The starting design is an antibody Fv modelled against the serine acetyltransferase domain protein of Leptospira interrogans, where it sits across a patch of loops. All structures and binding outcomes here are computational estimates, and none has been measured.

Target: MYFRKNIIIHPRSTIGYKAEIDDGVIVNIGTQIDHHCKIEKAVTIDPGVTLAGNVLIENFCTIHTRAVIINRIKIGSNSIIGAGTVIIRDVEPNSKVVGVPGKKLRRLFNKLMRSLI

Starting design: VH: EVQLQESGPSLVKPSQTLSLTCSVTGDSITNDYWSWIRKFPGNKLEYMGYISTSGTTYYHPSLKSRISITRDTSKNQHYLQLSSVTTEDTATYYCANYRGYYWGEGTLVTVSA VL: DIVLTQSPATLSVTPGDSVSLSCRASQSILMNLHWYQQKSHESPRLLIKYANTRMSGIPSRFSGSGSGTDFTLSINSVETEDFGMYFCQQSNTDIRTFGGGTKLEIK

Predicted complex (target, then binder):
């Protein structure tokens, strides 16, 4: 099987063994995507992000600068992971998560945190 | 190339437990999420559940009391168990990966006395 | 559960015709809608993912459109190999559901 993708991978990024990157994905400078990660449609991964092995990032997620995601984590579709966040548990779809360890934000607080990212 | 093959009995009696095996070649089962789907007579499809790369499971709520999805990483197999079956569980059972890129050939299981 | 309603239940067409298959969701699923083809005695085959992204190896006569609650699979100039069942499936939640299917058959 061959496929065609609109993928942008910036310098100093690494893509691990058998990682899968779908259409419309942007991988910004200095991001590490380890083995068997699966990055679905239209995900944006900002600079300096580290994904450990077997991470699944569902469609339309945004992973902000220097976030860290441990192995075997699923990030549900349309979620936003704030800058510098450490994700140690699966994230439900349509979530906004910040902090160390990552925790969901309430709606009002989410607006403030987006402006700081 | 990732390939999946279902195996198990084709006939099961009511009240018994349906047990199926999905054998996976071409990759380790620890590197993807694995699902079971069934197709009833009349072409209705039902997504039954999945097992994650960490071994955690999700089950459709209507099946939660009767279903178990497990795996054996040393054999590169994952399994479906459905207890207390009735004739309404007669279907073709498929294993697939979570994203639906790879499917087994399917196996018809008939539940009848 | 998110209910997917496919229409029509059956489409009878002559090869060369162009057709549209409808899938309507009971609530918004954004673009988390996928189209499968299943021919007789075969396993389902993923045609279109995320409403409009054609899978590798799928002929360009297949296309998908829509978002929210209303989705369409279009087949331009149906070929004899295209006859079979077509299912939509949503992935907006972990409770994944399929539509009831549309049978595409030769007239």
């Amino acid at each position: 099987m061959y496929f065609r993708k609109n993928i942008i991978i910036h310098p100093r990024s690494t893509i691990g063994y058998k990682a899968e990157i779908d259409d419309g994905v942007i991988v910004n400078i200095g991001t590490q995507i380890d083995h068997h990660c699966k990055i679905e449609k239209a995900v944006t991964i900002d600079p300096g992000v580290t994904l450990a092995g077997n991470v699944l990032i569902e469609n339309f997620c945004t992973i902000h600068t220097r976030a860290v995601i441990i192995n075997r984590i699923k990030i549900g579709s349309n979620s936003i992971i704030g800058a510098g966040t450490v994700i140690i548990r699966d994230v439900e779809p349509n979530s906004k998560v910040v902090g160390v360890p990552g925790k969901k934000l309430r709606r009002l607080f989410n607006k403030l945190m987006r402006s700081l990212i | 190339e990732v390939q999946l093959q279902e195996s198990g009995p084709s006939l099961v009696k009511p009240s018994q437990t349906l047990s199926l095996t999905c054998s996976v070649t071409g990759d380790s089962i620890t590197n993807d999420y694995w699902s079971w789907i069934r197709k009833f007579p009349g072409n209705k499809l039902e997504y039954m559940g999945y097992i994650s790369t960490s071994g955690t499971t999700y089950y459709h709520p209507s099946l939660k009391s009767r279903i178990s999805i497990t795996r054996d990483t040393s054999k590169n197999q994952h399994y479906l168990q459905l207890s207390s079956v009735t004739t309404e569980d007669t279907a073709t059972y498929y294993c697939a990966n979570y994203r639906g890129y790879y499917w087994g050939e399917g196996t018809l299981v008939t539940v009848s006395a | 559960d998110i209910v997917l309603t496919q229409s029509p239940a059956t489409l009878s067409v002559t090869p060369g015709d162009s057709v549209s298959l409808s899938c309507r969701a009971s609530q918004s699923i954004l673009m988390n809608l996928h189209w499968y083809q299943q021919k007789s005695h075969e396993s389902p085959r993923l045609l279109i993912k995320y409403a409009n992204t054609r899978m590798s190896g799928i002929p360009s006569r297949f296309s998908g459109s829509g978002s929210g609650t209303d989705f369409t699979l279009s087949i331009n100039s149906v070929e004899t190999e295209d006859f079979g069942m077509y299912f939509c499936q949503q992935s907006n939640t972990d409770i994944r559901t399929f539509g009831g299917g549309t049978k595409l058959e030769i007239k």

Numbering is sequential along each chain. Binder residues carry HC (heavy chain) or LC (light chain), and unprefixed residues belong to the target.

HC Thr30, HC Thr53 and HC Ser54 gather around Arg72, while HC Tyr33 and HC Tyr98 rest on Leu56. HC Arg99 forms salt bridges with Glu20 and Glu40. LC Tyr50 lies against Glu40, Lys41 and Asn59, and LC Asp94 pairs with Lys74. Each mutant is made from, and compared with, the best design so far, called the reference.

HC Y33D with LC Y50I yields a binder predicted to grip the target far less firmly than the reference. HC Tyr33 covers Leu56 and Lys74, and a short, charged aspartate is probably a poor substitute beside leucine. Isoleucine cannot keep LC Tyr50's hydrogen bond to Glu40. The mutant has no reliable pose, so its own contacts are unknown.

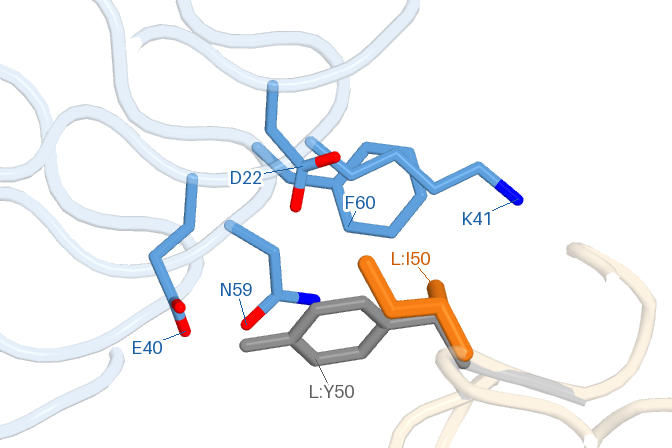
LC Y50I overlaid on the reference pose near Glu40, Lys41 and Asn59, with the old side chain gray, the new one orange and target residues blue. Only one of the repeated predictions is pictured each time, with dashes for its possible hydrogen bonds; the description keeps to bonds found in a majority of the models.

With HC T53S, HC S54A and LC D94N, binding rises, per model. The smaller HC side chains both still touch Arg72, and LC Asn94 replaces the salt bridge to Lys74 with a hydrogen bond. HC Tyr33 gains a bond to the Arg72 backbone, and HC Tyr58 one to Asp90. Trimming the loop may let its neighbours settle closer, though no single change can be credited. This mutant becomes the reference.

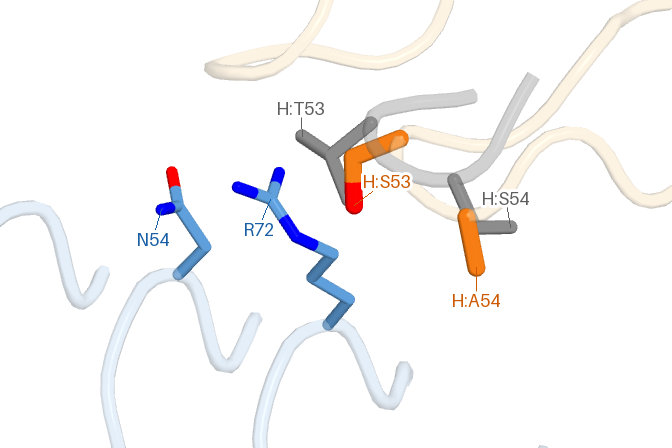
HC T53S and HC S54A beside Asn54 and Arg72.

Computationally, the mutant carrying HC S53V and LC Y50R binds unfavorably compared with the reference. LC Arg50 trades the Glu40 hydrogen bond for a salt bridge to Asp22. HC Val53 adds contact with Asn54, but HC Thr30, HC Tyr33 and HC Ala54 lose their hold on Arg72, suggesting that the branched side chain disturbs this cluster.

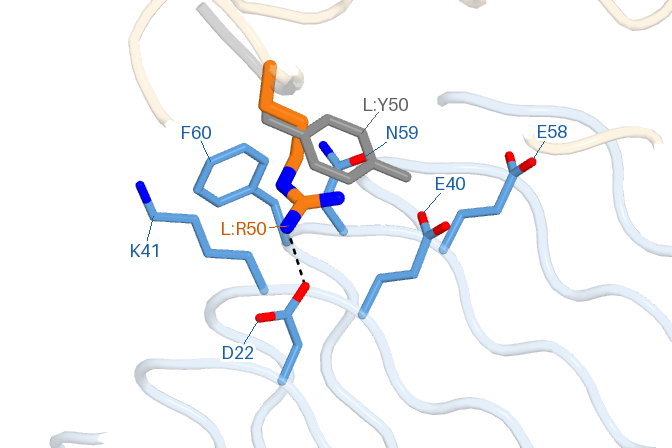
LC Y50R among Asp22, Glu40, Lys41 and Asn59.

Following HC Y33M and LC Y50M, predicted binding is essentially unaltered. HC Met33 keeps the packing on Lys74 without the tyrosine's hydrogen bonds. LC Met50 gives up Glu40 and reaches Phe60. Nonpolar contact seems able to stand in for these hydroxyls, but the reference stays.

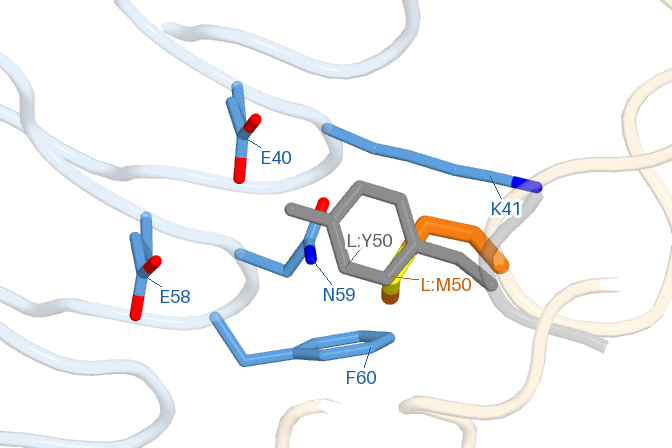
LC Y50M near Lys41, Asn59 and Phe60.

LC L30N with LC Y50V gives a binder expected to grip more firmly. LC Asn30 keeps the leucine's contact with Asn78, and its amide adds a hydrogen bond to target Asn94. LC Val50 lies against Lys41, Asn59 and Phe60, and LC Asn32 gains a bond to Asn78. These gains apparently outweigh lost links to Glu40 and Asp90. Both changes pass into the reference.

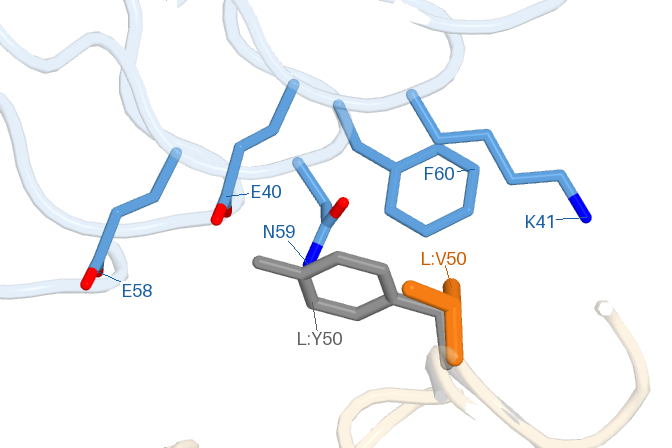
LC Y50V beside Lys41, Asn59 and Phe60.

With HC Y98D and HC R99Y, binding drops sharply, per model, and no dependable pose emerges. Together they remove the ring lying on Leu56 and Lys74 and the salt bridge to Glu20. The loop also turns negative near Glu20, Glu40 and Glu58, which probably repel it.

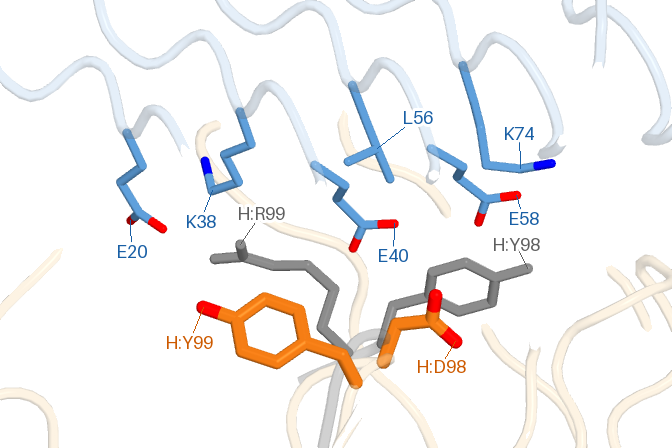
HC Y98D and HC R99Y overlaid on the reference pose near Glu20, Leu56, Glu58 and Lys74.

In the calculations, the mutant carrying HC I29V and LC V50Y compares unfavorably with the reference. HC position 29 makes no lasting target contact either way. The restored LC tyrosine regains Glu40 but leaves Phe60, and LC Asn30 slips off Asn78. This supports valine at LC position 50, although an indirect effect of HC Val29 remains possible.

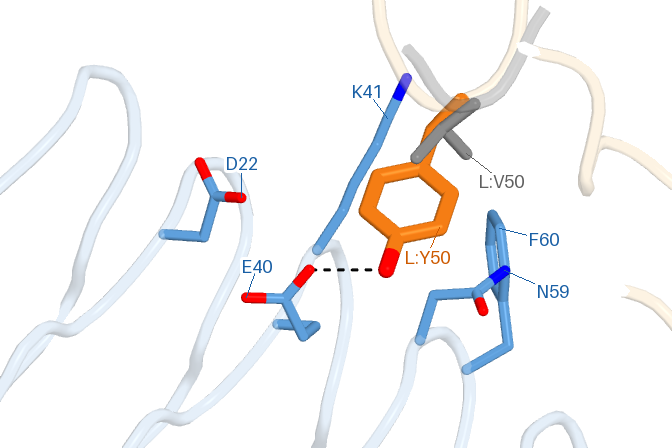
LC V50Y near Glu40, Lys41, Asn59 and Phe60.

Following HC Y98E, LC V50L and LC T93R, modelled binding is reduced. HC Glu98 gives up the packing on Leu56 and Lys74 and brings a negative charge close to Glu58, a likely penalty. LC Leu50 misses Phe60, and LC Arg93 only grazes Pro93, as the threonine does.

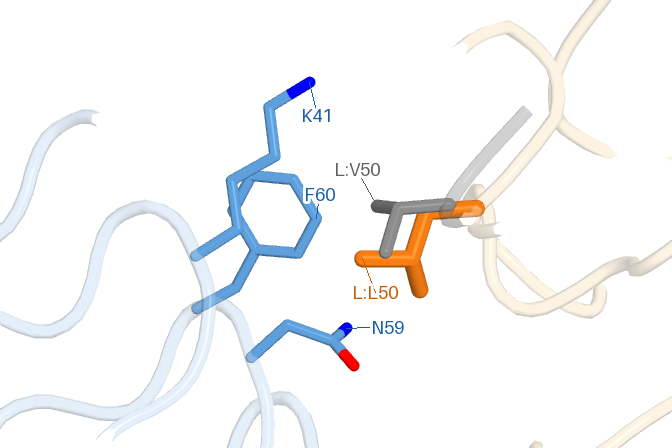
LC V50L beside Lys41, Asn59 and Phe60.

HC D27E with LC T53I yields a binder predicted to hold less firmly. The longer HC Glu27 merely brushes Lys18 and His36. LC Ile53 still touches Lys41 but lacks the hydroxyl with which threonine hydrogen-bonds to it, plausibly the larger cost.

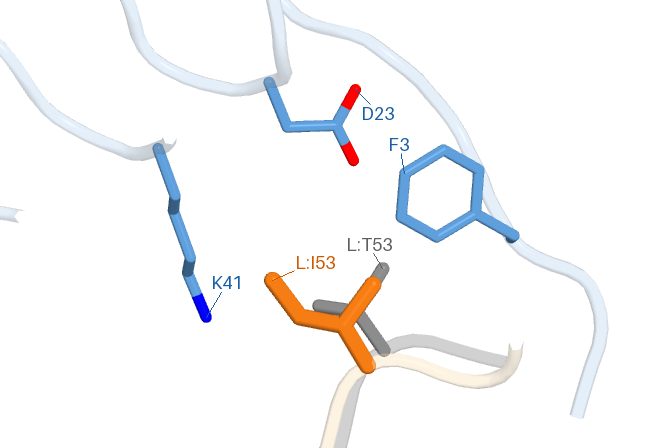
LC T53I near Phe3, Asp23 and Lys41.

With HC Y33L, LC N30S and LC R96S, binding falls steeply, per model, leaving no trustworthy pose. In the reference, HC Tyr33 engages Arg72 and Lys74, LC Asn30 bonds to target Asn94, and LC Arg96 forms a salt bridge with Glu58. Serine can replace neither that charge nor the amide's reach, but the blame cannot be apportioned.

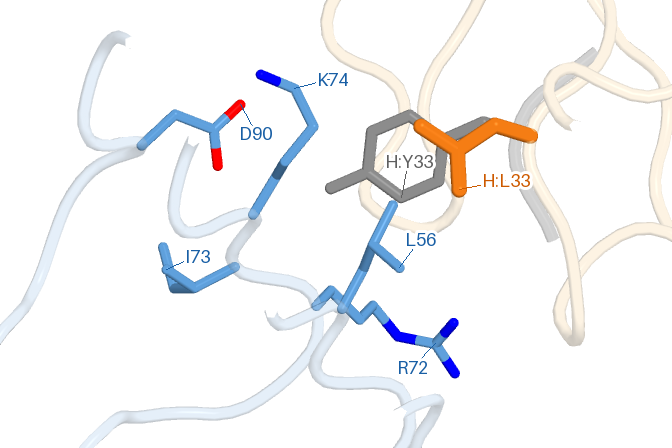
HC Y33L overlaid on the reference pose near Leu56, Arg72 and Lys74.

Computationally, the mutant with HC D27E, HC D32K and LC N92D binds very unfavorably relative to the reference, and its pose is uncertain. The original residues have little or no target contact, so lost contacts do not explain this. HC Lys32 may be repelled by nearby Lys38, or the new charges may unsettle the loops.

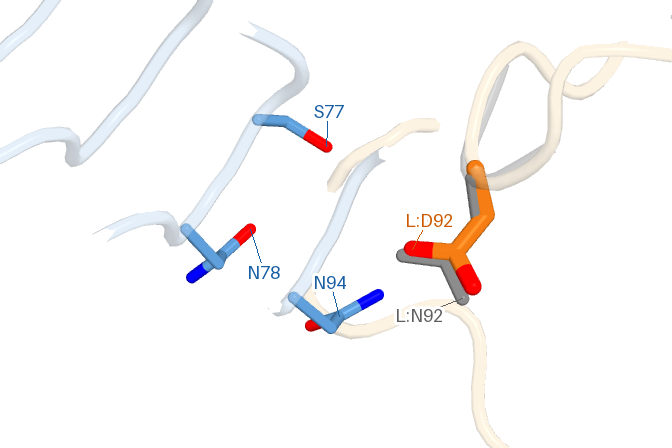
LC N92D overlaid on the reference pose near target Ser77, Asn78 and Asn94.

Following HC S53R and LC N52H, predicted binding is greatly reduced. HC Arg53 bonds to the Asn54 backbone but places a bulky cation against Arg72, and HC Asn31 loses His36 and Lys38. LC His52 scarcely reaches Lys41, to which the asparagine hydrogen-bonds. New contacts with Glu40, Leu56 and Asp90 evidently do not compensate.

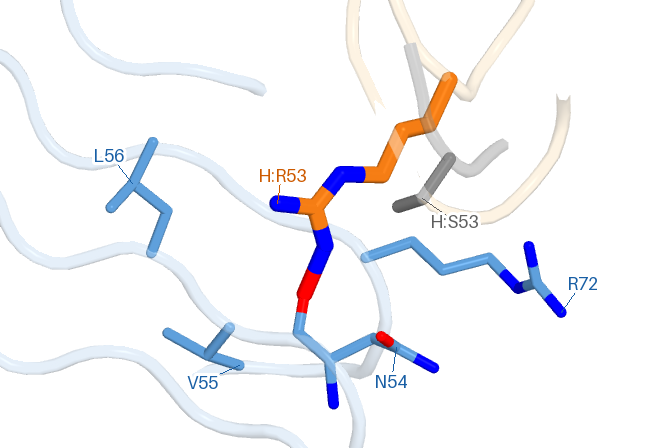
HC S53R beside Asn54, Leu56 and Arg72.

HC Y98R, HC R99N and LC N32R yield a binder expected to grip far less firmly, with no settled pose. The HC changes remove the ring on Leu56 and the charge paired with Glu20. LC Asn32 hydrogen-bonds to Asn59, Ser77 and Asn78, in a niche that is probably too tight for arginine.

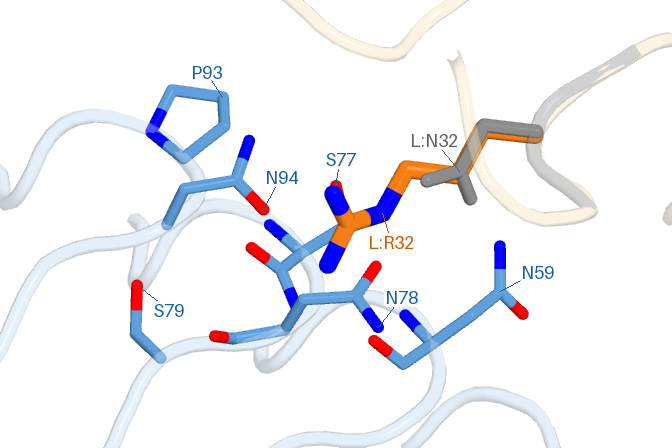
LC N32R overlaid on the reference pose near Asn59, Ser77 and Asn78.

With HC Y33F, HC T57A and LC N32D, binding rises, per model. HC Phe33 loses the bond to the Arg72 backbone but covers Leu56 as well as Lys74, a good match for a nonpolar ring. HC Tyr50 now also leans on Lys74, and HC Tyr58 regains Asp90. LC Asp32, similar in size to asparagine, keeps the same hydrogen-bond partners, while HC position 57 stays clear of the target. The gain belongs to the set, which becomes the reference.

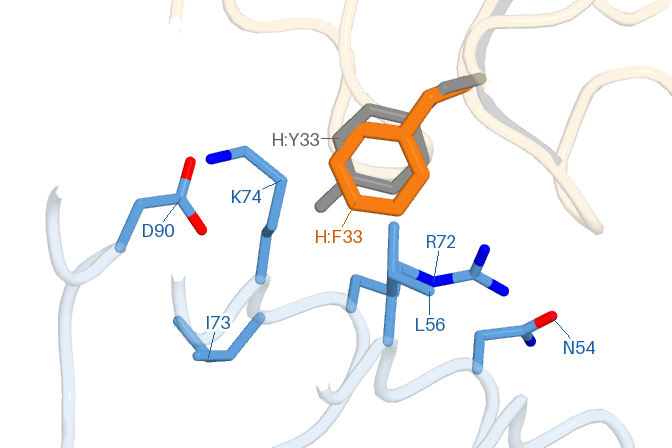
HC Y33F near Leu56, Arg72 and Lys74.

In the model, the mutant carrying HC Y98R, LC N30S and LC N94S fares far worse than the reference and finds no convincing pose. Arginine replaces the ring on Leu56 and puts a like charge near Lys74. The serines may be too short to keep the bonds from LC Asn30 to target Asn94 and from LC Asn94 to Lys74.

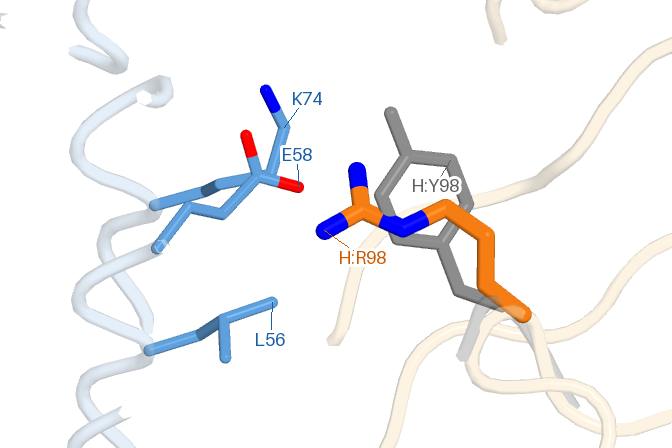
HC Y98R overlaid on the reference pose near Leu56, Glu58 and Lys74.

Following HC N31Y, HC R99Y and LC V50W, computed binding is strongly reduced. HC Tyr31 preserves the contacts with His36 and Lys38. HC Tyr99 bonds to Glu58 but forfeits the Glu20 salt bridge. LC Trp50 reaches Glu40 and Ser77 while leaving Lys41 and Phe60. LC Asp32 loses Asn59 and LC Asn94 loses Lys74, suggesting that the added bulk shifts the light chain.

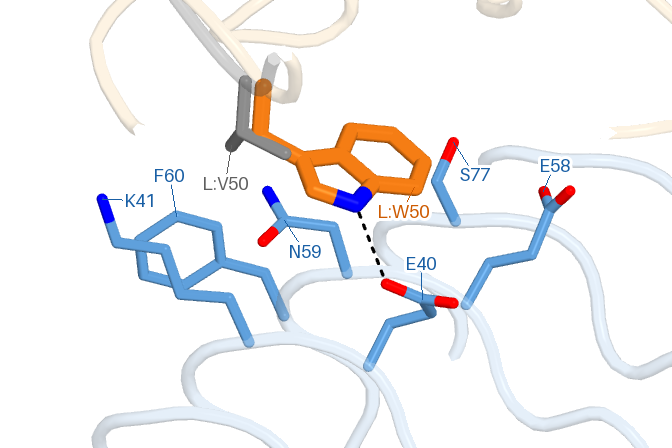
LC V50W among Glu40, Glu58, Asn59 and Ser77.

HC A54D with LC D32N yields a binder predicted to grip less firmly. HC Asp54 touches Arg72 without forming a salt bridge, and the bonds from HC Thr30 to Arg72 and HC Tyr58 to Asp90 disappear. LC Asn32 keeps Ser77 and Asn78 but loses Asn59. Either change could be responsible.

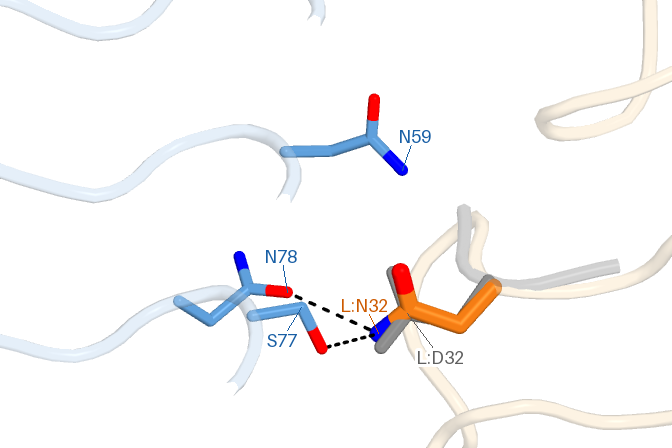
LC D32N beside Asn59, Ser77 and Asn78.

The best design overall carries HC Y33F, T53S, S54A and T57A together with LC L30N, N32D, Y50V and D94N. It is predicted to bind far better than the start, with a confidently modelled interface.

Final design: VH: EVQLQESGPSLVKPSQTLSLTCSVTGDSITNDFWSWIRKFPGNKLEYMGYISSAGTAYYHPSLKSRISITRDTSKNQHYLQLSSVTTEDTATYYCANYRGYYWGEGTLVTVSA VL: DIVLTQSPATLSVTPGDSVSLSCRASQSINMDLHWYQQKSHESPRLLIKVANTRMSGIPSRFSGSGSGTDFTLSINSVETEDFGMYFCQQSNTNIRTFGGGTKLEIK

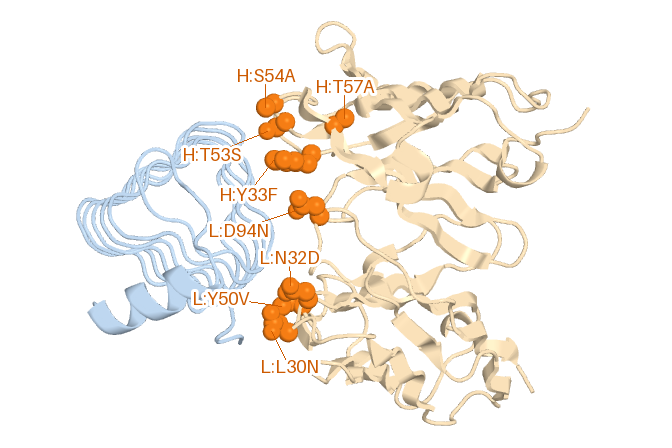
The final complex, with the target pale blue, the binder pale orange and side chains that differ from the start as orange spheres.

The predictions favor aromatic cover for Leu56 and Lys74 from HC Phe33 and HC Tyr98, with small residues at HC positions 53 and 54 beside Arg72. They favor a compact nonpolar valine at LC position 50, against Lys41, Asn59 and Phe60. Short polar side chains suit the rest of the LC contact: LC Asn30 and LC Asp32 around Asn78, LC Asn52 and LC Thr53 at Lys41, and LC Asn94 at Lys74. The best design also keeps salt bridges from HC Arg99 to Glu20, LC Arg96 to Glu58 and LC Lys49 to Asp22.

Because the changes come in groups, these preferences are inferences. With that caution, the predictions argue against charge at HC position 98, loss of HC Arg99, larger residues beside Arg72, and very bulky ones at LC positions 32 and 50.